User: The site on this HEPN domain-containing protein from Thermococcus is mostly helical, with nonpolar and aromatic side chains set among charged ones. How does a binder cover the greasy parts without leaving buried polar groups unpartnered?

Target: MVRVLVYPGDTLAAMVAEARWRKEQVEEVPTLLEYIERELQVARDTAFSLSARGEKENAAYWTGYADALEDLLKKIERREVRA

Starting binder: MSKKAKKRLKSILKWAEKKLKNVPKSSPSYKNIKRYIKEFKRELKKGGKKGSKRAIYALAEILMLLQAHDRTPESAEYIVNALEFLEEENKKLN

Co-folded model of the target and the binder:
């Protein structure tokens, strides 16, 4: 698995690479758990990319979304809720 | 950039404007996309090497923001193809 890395060199080339990776991650019908894990990863990567480009308010939005997904994932893992 | 390339950039913008309808207006992404659309139009009209590159980067930012909000396979493929085109055009301007 390749997470979005710090953008090496050309920013546009990094955007292409990120988009290709995200396209490869799209599944036709994932389980709920798989969907949450994917959304969490995308949200973290989006927040990081936006922060690196100076988009602080939007980065904070995606960080908040990611934090909520992570909390939900932890509750599922702790069996506080069922997936 | 070529007249053909400018036509393709405008087509990508029209696609993005359609997809913007699905982004909540309360999201910072909505305002940021609107700002990048204005920047794209302004810089494309200015033209030249710098205007063309700035328009390309503005459009790329729009596509990245939309990708986070629309995760369908069809949109993912469109965005990858559009970004690859933008990268190619940006290299021609070096």
């Amino acid at each position: 698995m390749v997470r979005v890395l710090v953008y090496p060199g050309d920013t546009l080339a990094a955007m292409v690479a990120e988009a290709r990776w995200r396209k490869e991650q799209v599944e036709e019908v994932p389980t709920l758990l798989e969907y949450i894990e994917r959304e969490l990863q995308v949200a973290r990567d989006t927040a990081f990319s936006l922060s690196a480009r100076g988009e602080k308010e939007n980065a904070a939005y995606w960080t908040g979304y990611a934090d909520a997904l992570e909390d939900l994932l932890k509750k599922i893992e702790r069996r506080e809720v069922r997936a | 950039m070529s007249k053909k390339a400018k036509k393709r950039l405008k087509s990508i913008l029209k696609w993005a404007e359609k997809k913007l309808k699905n982004v909540p207006k309360s999201s910072p992404s909505y305002k940021n996309i609107k700002r990048y659309i204005k920047e794209f139009k302004r810089e494309l009209k200015k033209g030249g090497k710098k205007g063309s590159k700035r328009a390309i980067y503005a459009l790329a930012e729009i596509l990245m923001l939309l990708q986070a909000h629309d995760r369908t396979p069809e949109s993912a493929e469109y965005i990858v193809n559009a970004l690859e085109f933008l990268e190619e055009e940006n290299k021609k301007l070096n």

Expert: That takes a match in both shape and chemistry, which substitutions can probe. All structures and binding effects here are computed rather than measured, and may be mistaken. Each mutant is built on and compared with the incumbent, the best design so far.

User: Binder E84, in helix 4, lies against target R20 and forms a salt bridge with it. Does E84->Q make the binder less effective?

Expert: Yes, it is predicted to be less effective. The mutant has no reliable modelled placement, so its contacts are unknown. Losing the charge that pairs with target R20 is a plausible cause.

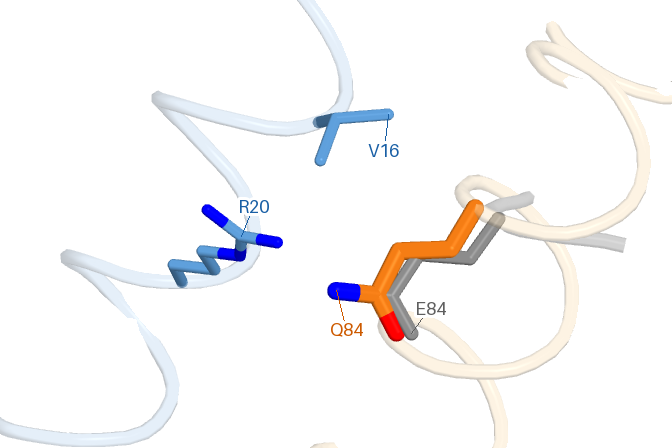
E84->Q is shown beside target V16 and R20, with the old side chain gray, the new one orange and target residues blue. Each close-up shows one of several predicted models, with close polar atoms joined by dashes; the text goes by what most predictions agree on, which may be fewer bonds.

User: In binder helix 3, Y57 rests on target L12, while L65 grazes target L50 and N58. Is Y57->R/L65->A worth pursuing?

Expert: Not for binding, which is predicted to stay about the same. The arginine meets target T11 and M15, and the alanine has no stable contact. New packing may offset what is lost. The incumbent stays.

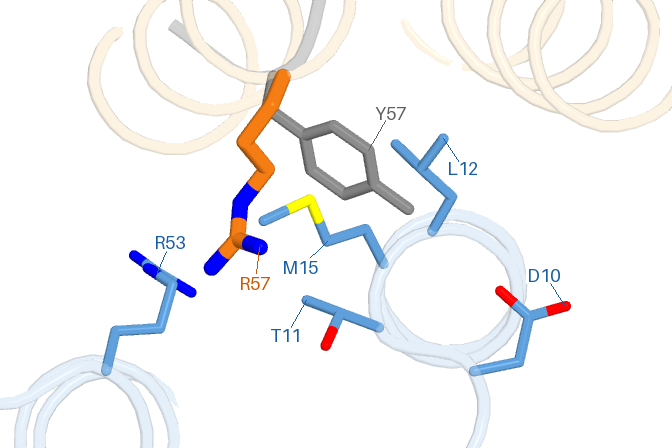
Y57->R is shown with target D10, T11, L12, M15 and R53.

User: Binder A68, in helix 3, touches target W62, and binder E84 pairs with target R20. I'm worried A68->L/E84->W might wreck binding. Should I be?

Expert: Yes, binding is predicted to worsen, and no dependable docking emerges. Crowding at target W62 or loss of the salt bridge could each contribute.

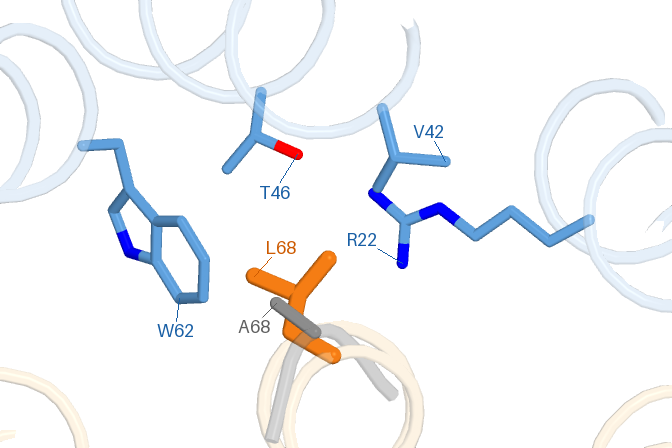
A68->L is shown with target R22, V42, T46 and W62.

User: Binder M64, in helix 3, contacts target M15 and E18. Binder R71, in a loop, pairs with target E39 and touches V42. Would M64->L/R71->N hurt the grip?

Expert: No, predicted binding holds steady, and the incumbent stays. Leucine keeps methionine's partners, and asparagine hydrogen-bonds to target R22, Y35 and E39. Those bonds may compensate for losing both the salt bridge and binder Q67's hydrogen bond to the target A19 backbone.

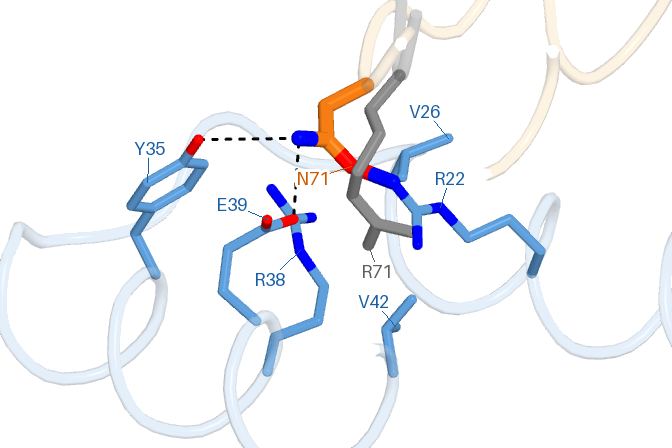
R71->N is shown with target R22, Y35, E39 and V42.

User: What would you expect from R71->H alone, replacing that same partner of target E39?

Expert: Expect roughly unchanged binding, so the incumbent remains. Histidine hydrogen-bonds to target E39, while binder Q67 again loses its backbone bond. A polar contact apparently serves about as well as a salt bridge here.

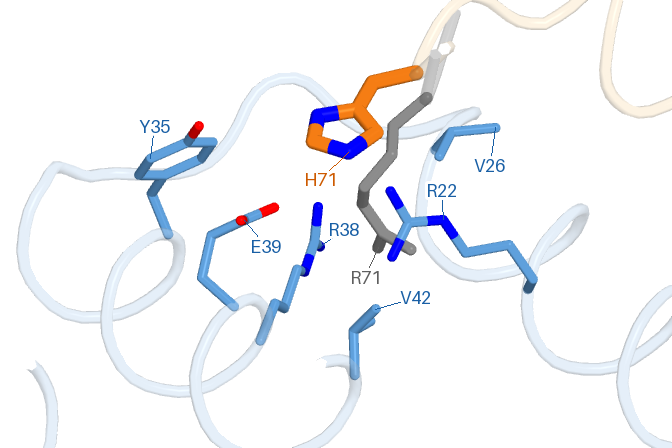
R71->H is shown with target R22, Y35, E39 and V42.

User: Binder V80, in helix 4, sits against target A19, R20 and K23, and binder R71 still pairs with target E39. Does R71->Q/V80->Q leave binding intact?

Expert: Yes, essentially untouched in the prediction, and neither substitution is kept. Binder Q71 hydrogen-bonds to target R22, R38 and E39 and leans on Y35, while binder Q80 retains only target R20. The loop's gains may balance losses elsewhere, including binder S29's bond to target N58.

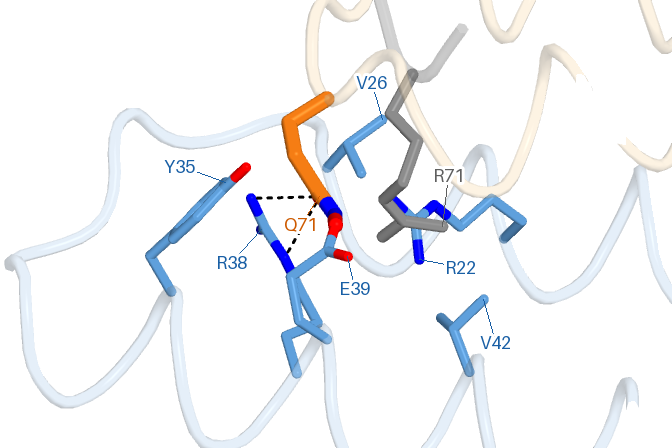
R71->Q is shown with target R22, Y35, R38 and E39.

User: Binder N32, in helix 2, only brushes target E55 and N58. Does N32->T render the binder less effective?

Expert: No, it is predicted to be far more effective, and becomes the incumbent. Threonine hydrogen-bonds to both residues and nestles against target E55. Binder S29 gains bonds to target N58 and W62, and the binder M64 backbone bonds to target R22, though binder Y36 loses its bond to target E55. The short, branched side chain probably places its hydroxyl where helix 2 can settle more snugly.

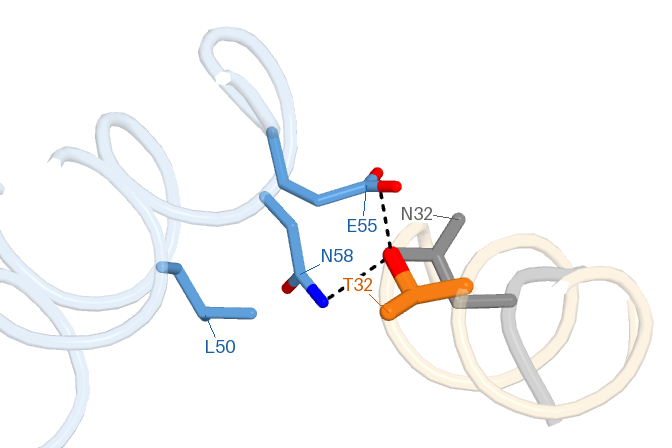
N32->T is shown with target L50, E55 and N58.

User: Binder S29, in helix 2, now bonds to target N58 and W62, and binder V80 still meets target A19, R20 and K23. Is S29->Q/V80->L worth pursuing?

Expert: No, its predicted binding is far worse. Glutamine rests on target Y61 without serine's bonds, leucine loses target K23, and binder T32 lets go of target E55. A longer side chain may disrupt the polar network of helix 2, though either substitution could be responsible.

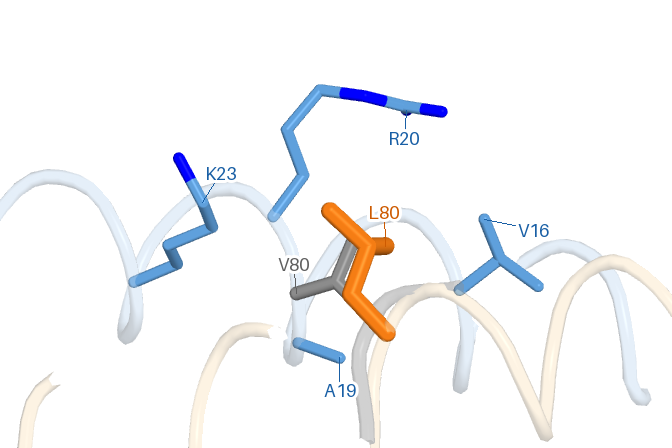
V80->L is shown with target V16, A19, R20 and K23.

User: Binder R71 pairs with target E39, and binder E87, in helix 4, lies along target L12, A13 and V16. Should I worry about R71->H/E87->A?

Expert: No, it is predicted to enhance binding, and both substitutions join the incumbent. Histidine hydrogen-bonds to target E39, and alanine just skims target L12 and V16. Removing a carboxylate from a nonpolar patch may help. R71->H alone is neutral, but on an earlier incumbent, so the credit remains uncertain.

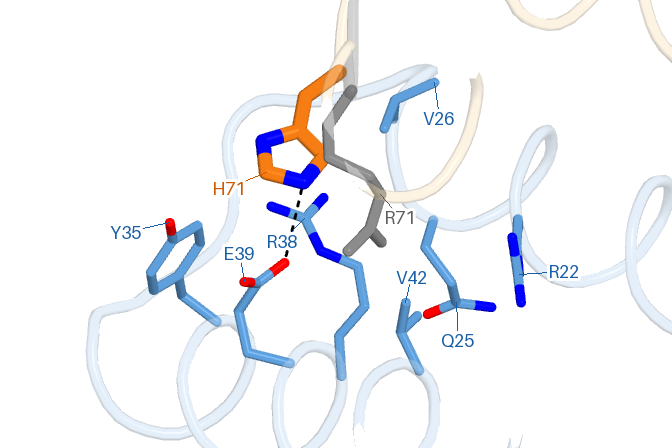
R71->H is shown with target R22, Y35, R38 and E39.

User: Binder Y57 still rests on target L12. Would Y57->D hurt the grip?

Expert: No, modelled binding holds steady, and the incumbent keeps its tyrosine. Aspartate hardly reaches target L12, while binder Y36 gains a hydrogen bond to target R53. The ring at binder position 57 seems dispensable.

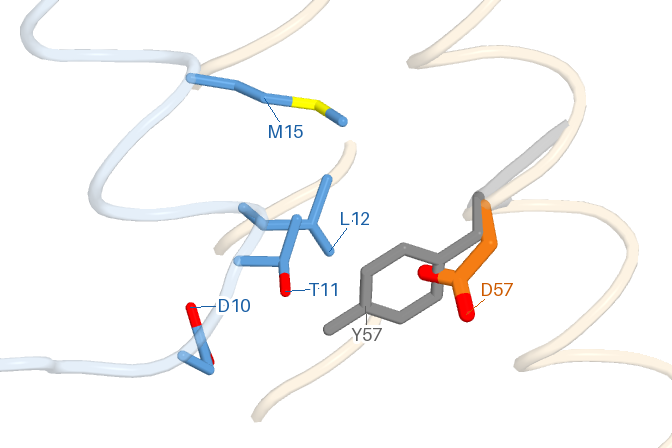
Y57->D is shown with target D10, T11, L12 and M15.

User: Binder Y36, in helix 2, lies against target R53 and E55. Binder M64 contacts target M15 and E18, with a backbone bond to R22. What would you expect from Y36->K/M64->W?

Expert: Expect much weaker binding. Lysine finds no lasting partner, although tryptophan spreads across target M15, T46, S49, L50 and R53 and bonds to E18. Binder E39, E61 and Q67 lose their polar links to target R53, S49 and A19, respectively. The bulky ring may displace its neighbors, or lysine may be repelled by target R53.

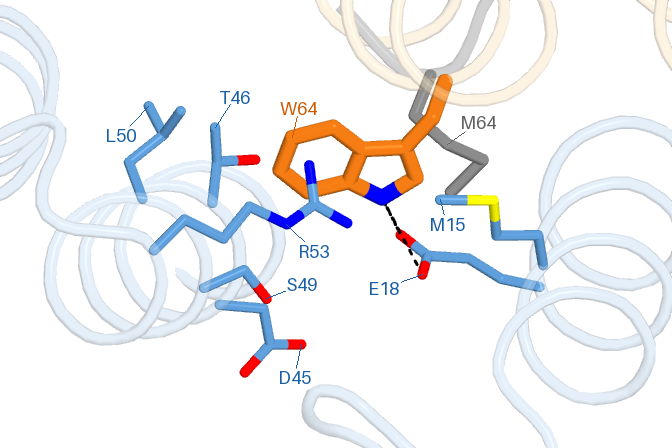
M64->W is shown with target M15, E18, T46, S49, L50 and R53.

User: Binder E61, in helix 3, touches target M15 and bonds to S49, while binder Y57 touches target L12. Does Y57->D/E61->H leave binding intact?

Expert: Yes, and predicted binding improves, making this mutant the incumbent. Aspartate now forms a salt bridge with target R53, and histidine fits against target M15 and R53. Binder Y36 also bonds to target R53, and binder A60 meets target M15. Since Y57->D alone is neutral, histidine appears to matter, perhaps by covering the methionine while letting aspartate engage the arginine.

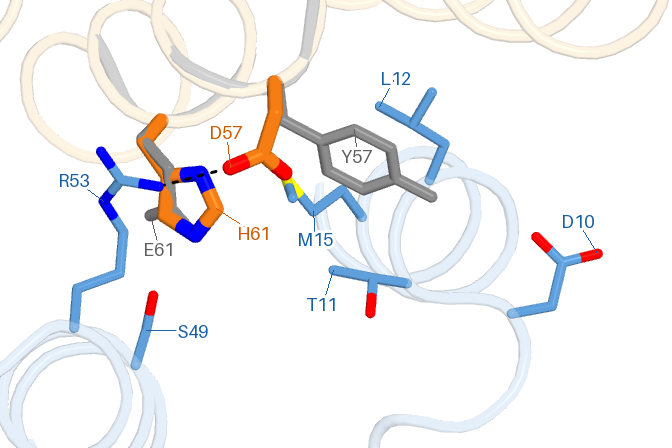
E61->H and Y57->D are shown with target L12, M15, S49 and R53.

User: Binder A68 still sits against target W62. Does A68->D make the binder less effective?

Expert: Yes, far less effective, according to the prediction. Aspartate keeps that contact and gains a salt bridge with target R22, but binder S29 loses its bond to target W62, and binder T32 loses target E55. The new pair probably cannot repay the cost of burying a charge beside the ring and disturbing helix 2.

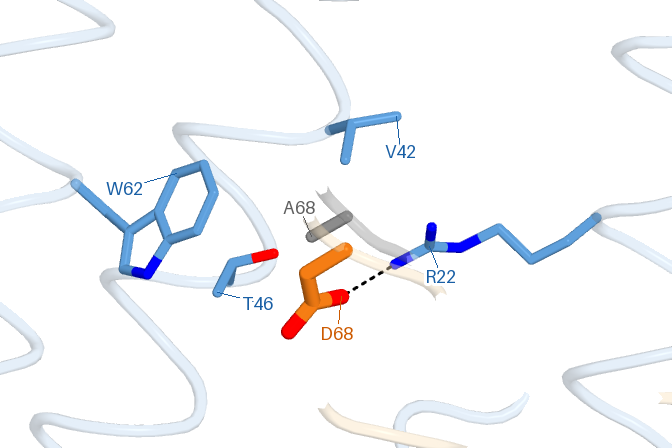
A68->D is shown with target R22, V42, T46 and W62.

User: Binder P28, in helix 2, lies against target N58 and Y61. Is P28->Y worth pursuing?

Expert: No, it is predicted to bind far worse. Tyrosine keeps target N58 but loses Y61, and binder S29, T32 and Y36 all give up contacts. Compact, rigid proline may seat this helix in a way a large aromatic cannot.

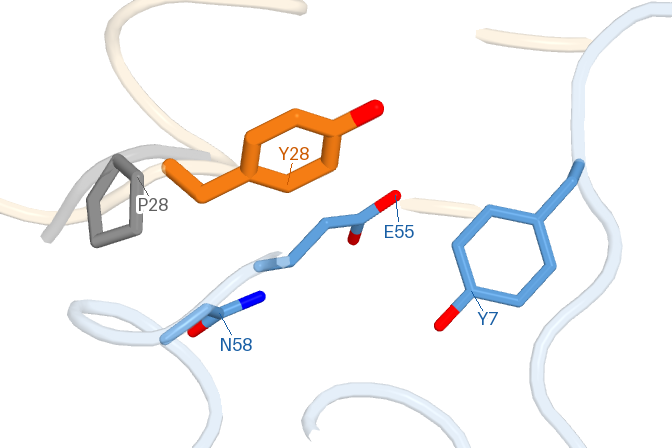
P28->Y is shown with target Y7, E55 and N58, with the old binder laid onto the new pose.

User: Binder L65 now contacts target L50 and W62, while binder L83, in helix 4, grazes target M15, V16 and A19. Should I worry that L65->T/L83->I might wreck binding?

Expert: Yes, binding is predicted to worsen greatly. Isoleucine settles against target M15 and V16, but threonine loses target W62 and scarcely reaches L50. Lost nonpolar coverage could explain it. However, L65->A is tolerated in an earlier pairing, when that leucine makes little contact, so the cause is unresolved.

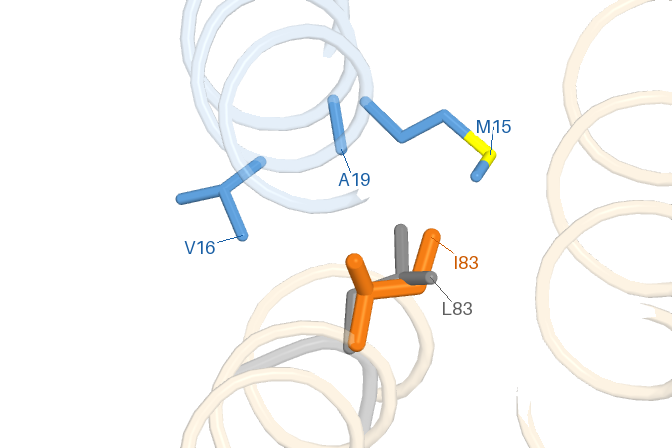
L83->I is shown with target M15, V16 and A19.

User: Binder S29 bonds to target N58 and W62, and binder T32 to target E55 and N58. Would S29->H/T32->R hurt the grip?

Expert: Yes, predicted binding weakens sharply. Neither new side chain holds a contact, and the binder shifts. Its P28 leaves target N58 and Y61, and its R35 loses a salt bridge with target E55. The larger residues probably cannot fit where the small hydroxyl-bearing ones do.

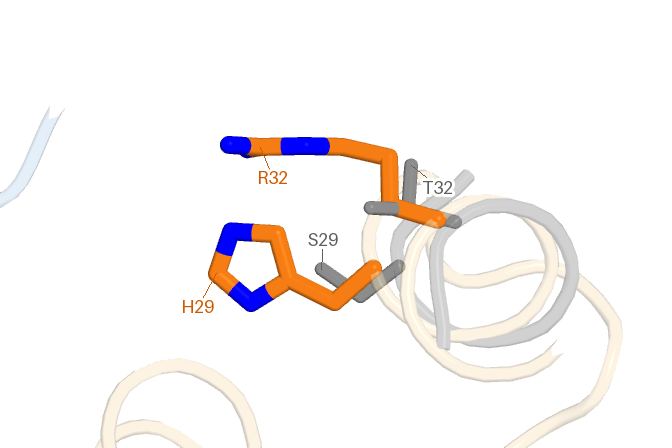
T32->R and S29->H are shown with the old binder laid onto the new pose and no target residue close enough to draw.

User: Which design comes out best, and what does this target want from a binder?

Expert: The best carries N32->T/Y57->D/E61->H/R71->H/E87->A. It is predicted to bind far better than the start, with a confidently modelled interface.

Final binder: MSKKAKKRLKSILKWAEKKLKNVPKSSPSYKTIKRYIKEFKRELKKGGKKGSKRAIDALAHILMLLQAHDHTPESAEYIVNALEFLAEENKKLN

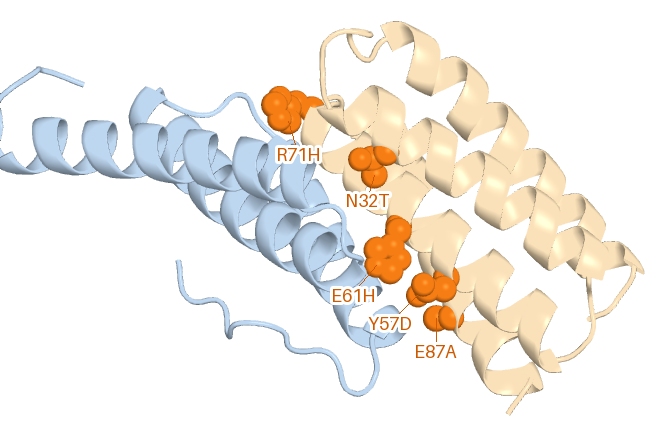
The whole final complex is shown with the target pale blue, the binder pale orange and side chains that differ from the start as orange spheres.

In binder helix 2, the predictions favor compact P28 and small hydroxyl-bearing S29 and T32 against target E55, N58, Y61 and W62, with the threonine giving the clearest gain. Binder R35 pairs with target E55, while binder Y36, E39, D57 and H61 surround target R53 with acids and rings.

In binder helix 3, they favor modest nonpolar side chains: M64 against target M15, and L65 and A68 against target W62. Binder loop position 71 accepts several polar residues that reach target E39. In binder helix 4, they favor V80 for packing, E77 and E84 as acids opposite target K23 and R20, and possibly alanine at position 87.

They argue against enlarging binder positions 28, 29 and 32, putting a charge at 68 or removing the one at 84. Bulk at binder positions 64 and 68 is also suspect, though seen only in paired substitutions. A new salt bridge or broader packing can accompany weaker predicted binding when the surrounding hydrogen bonds are lost.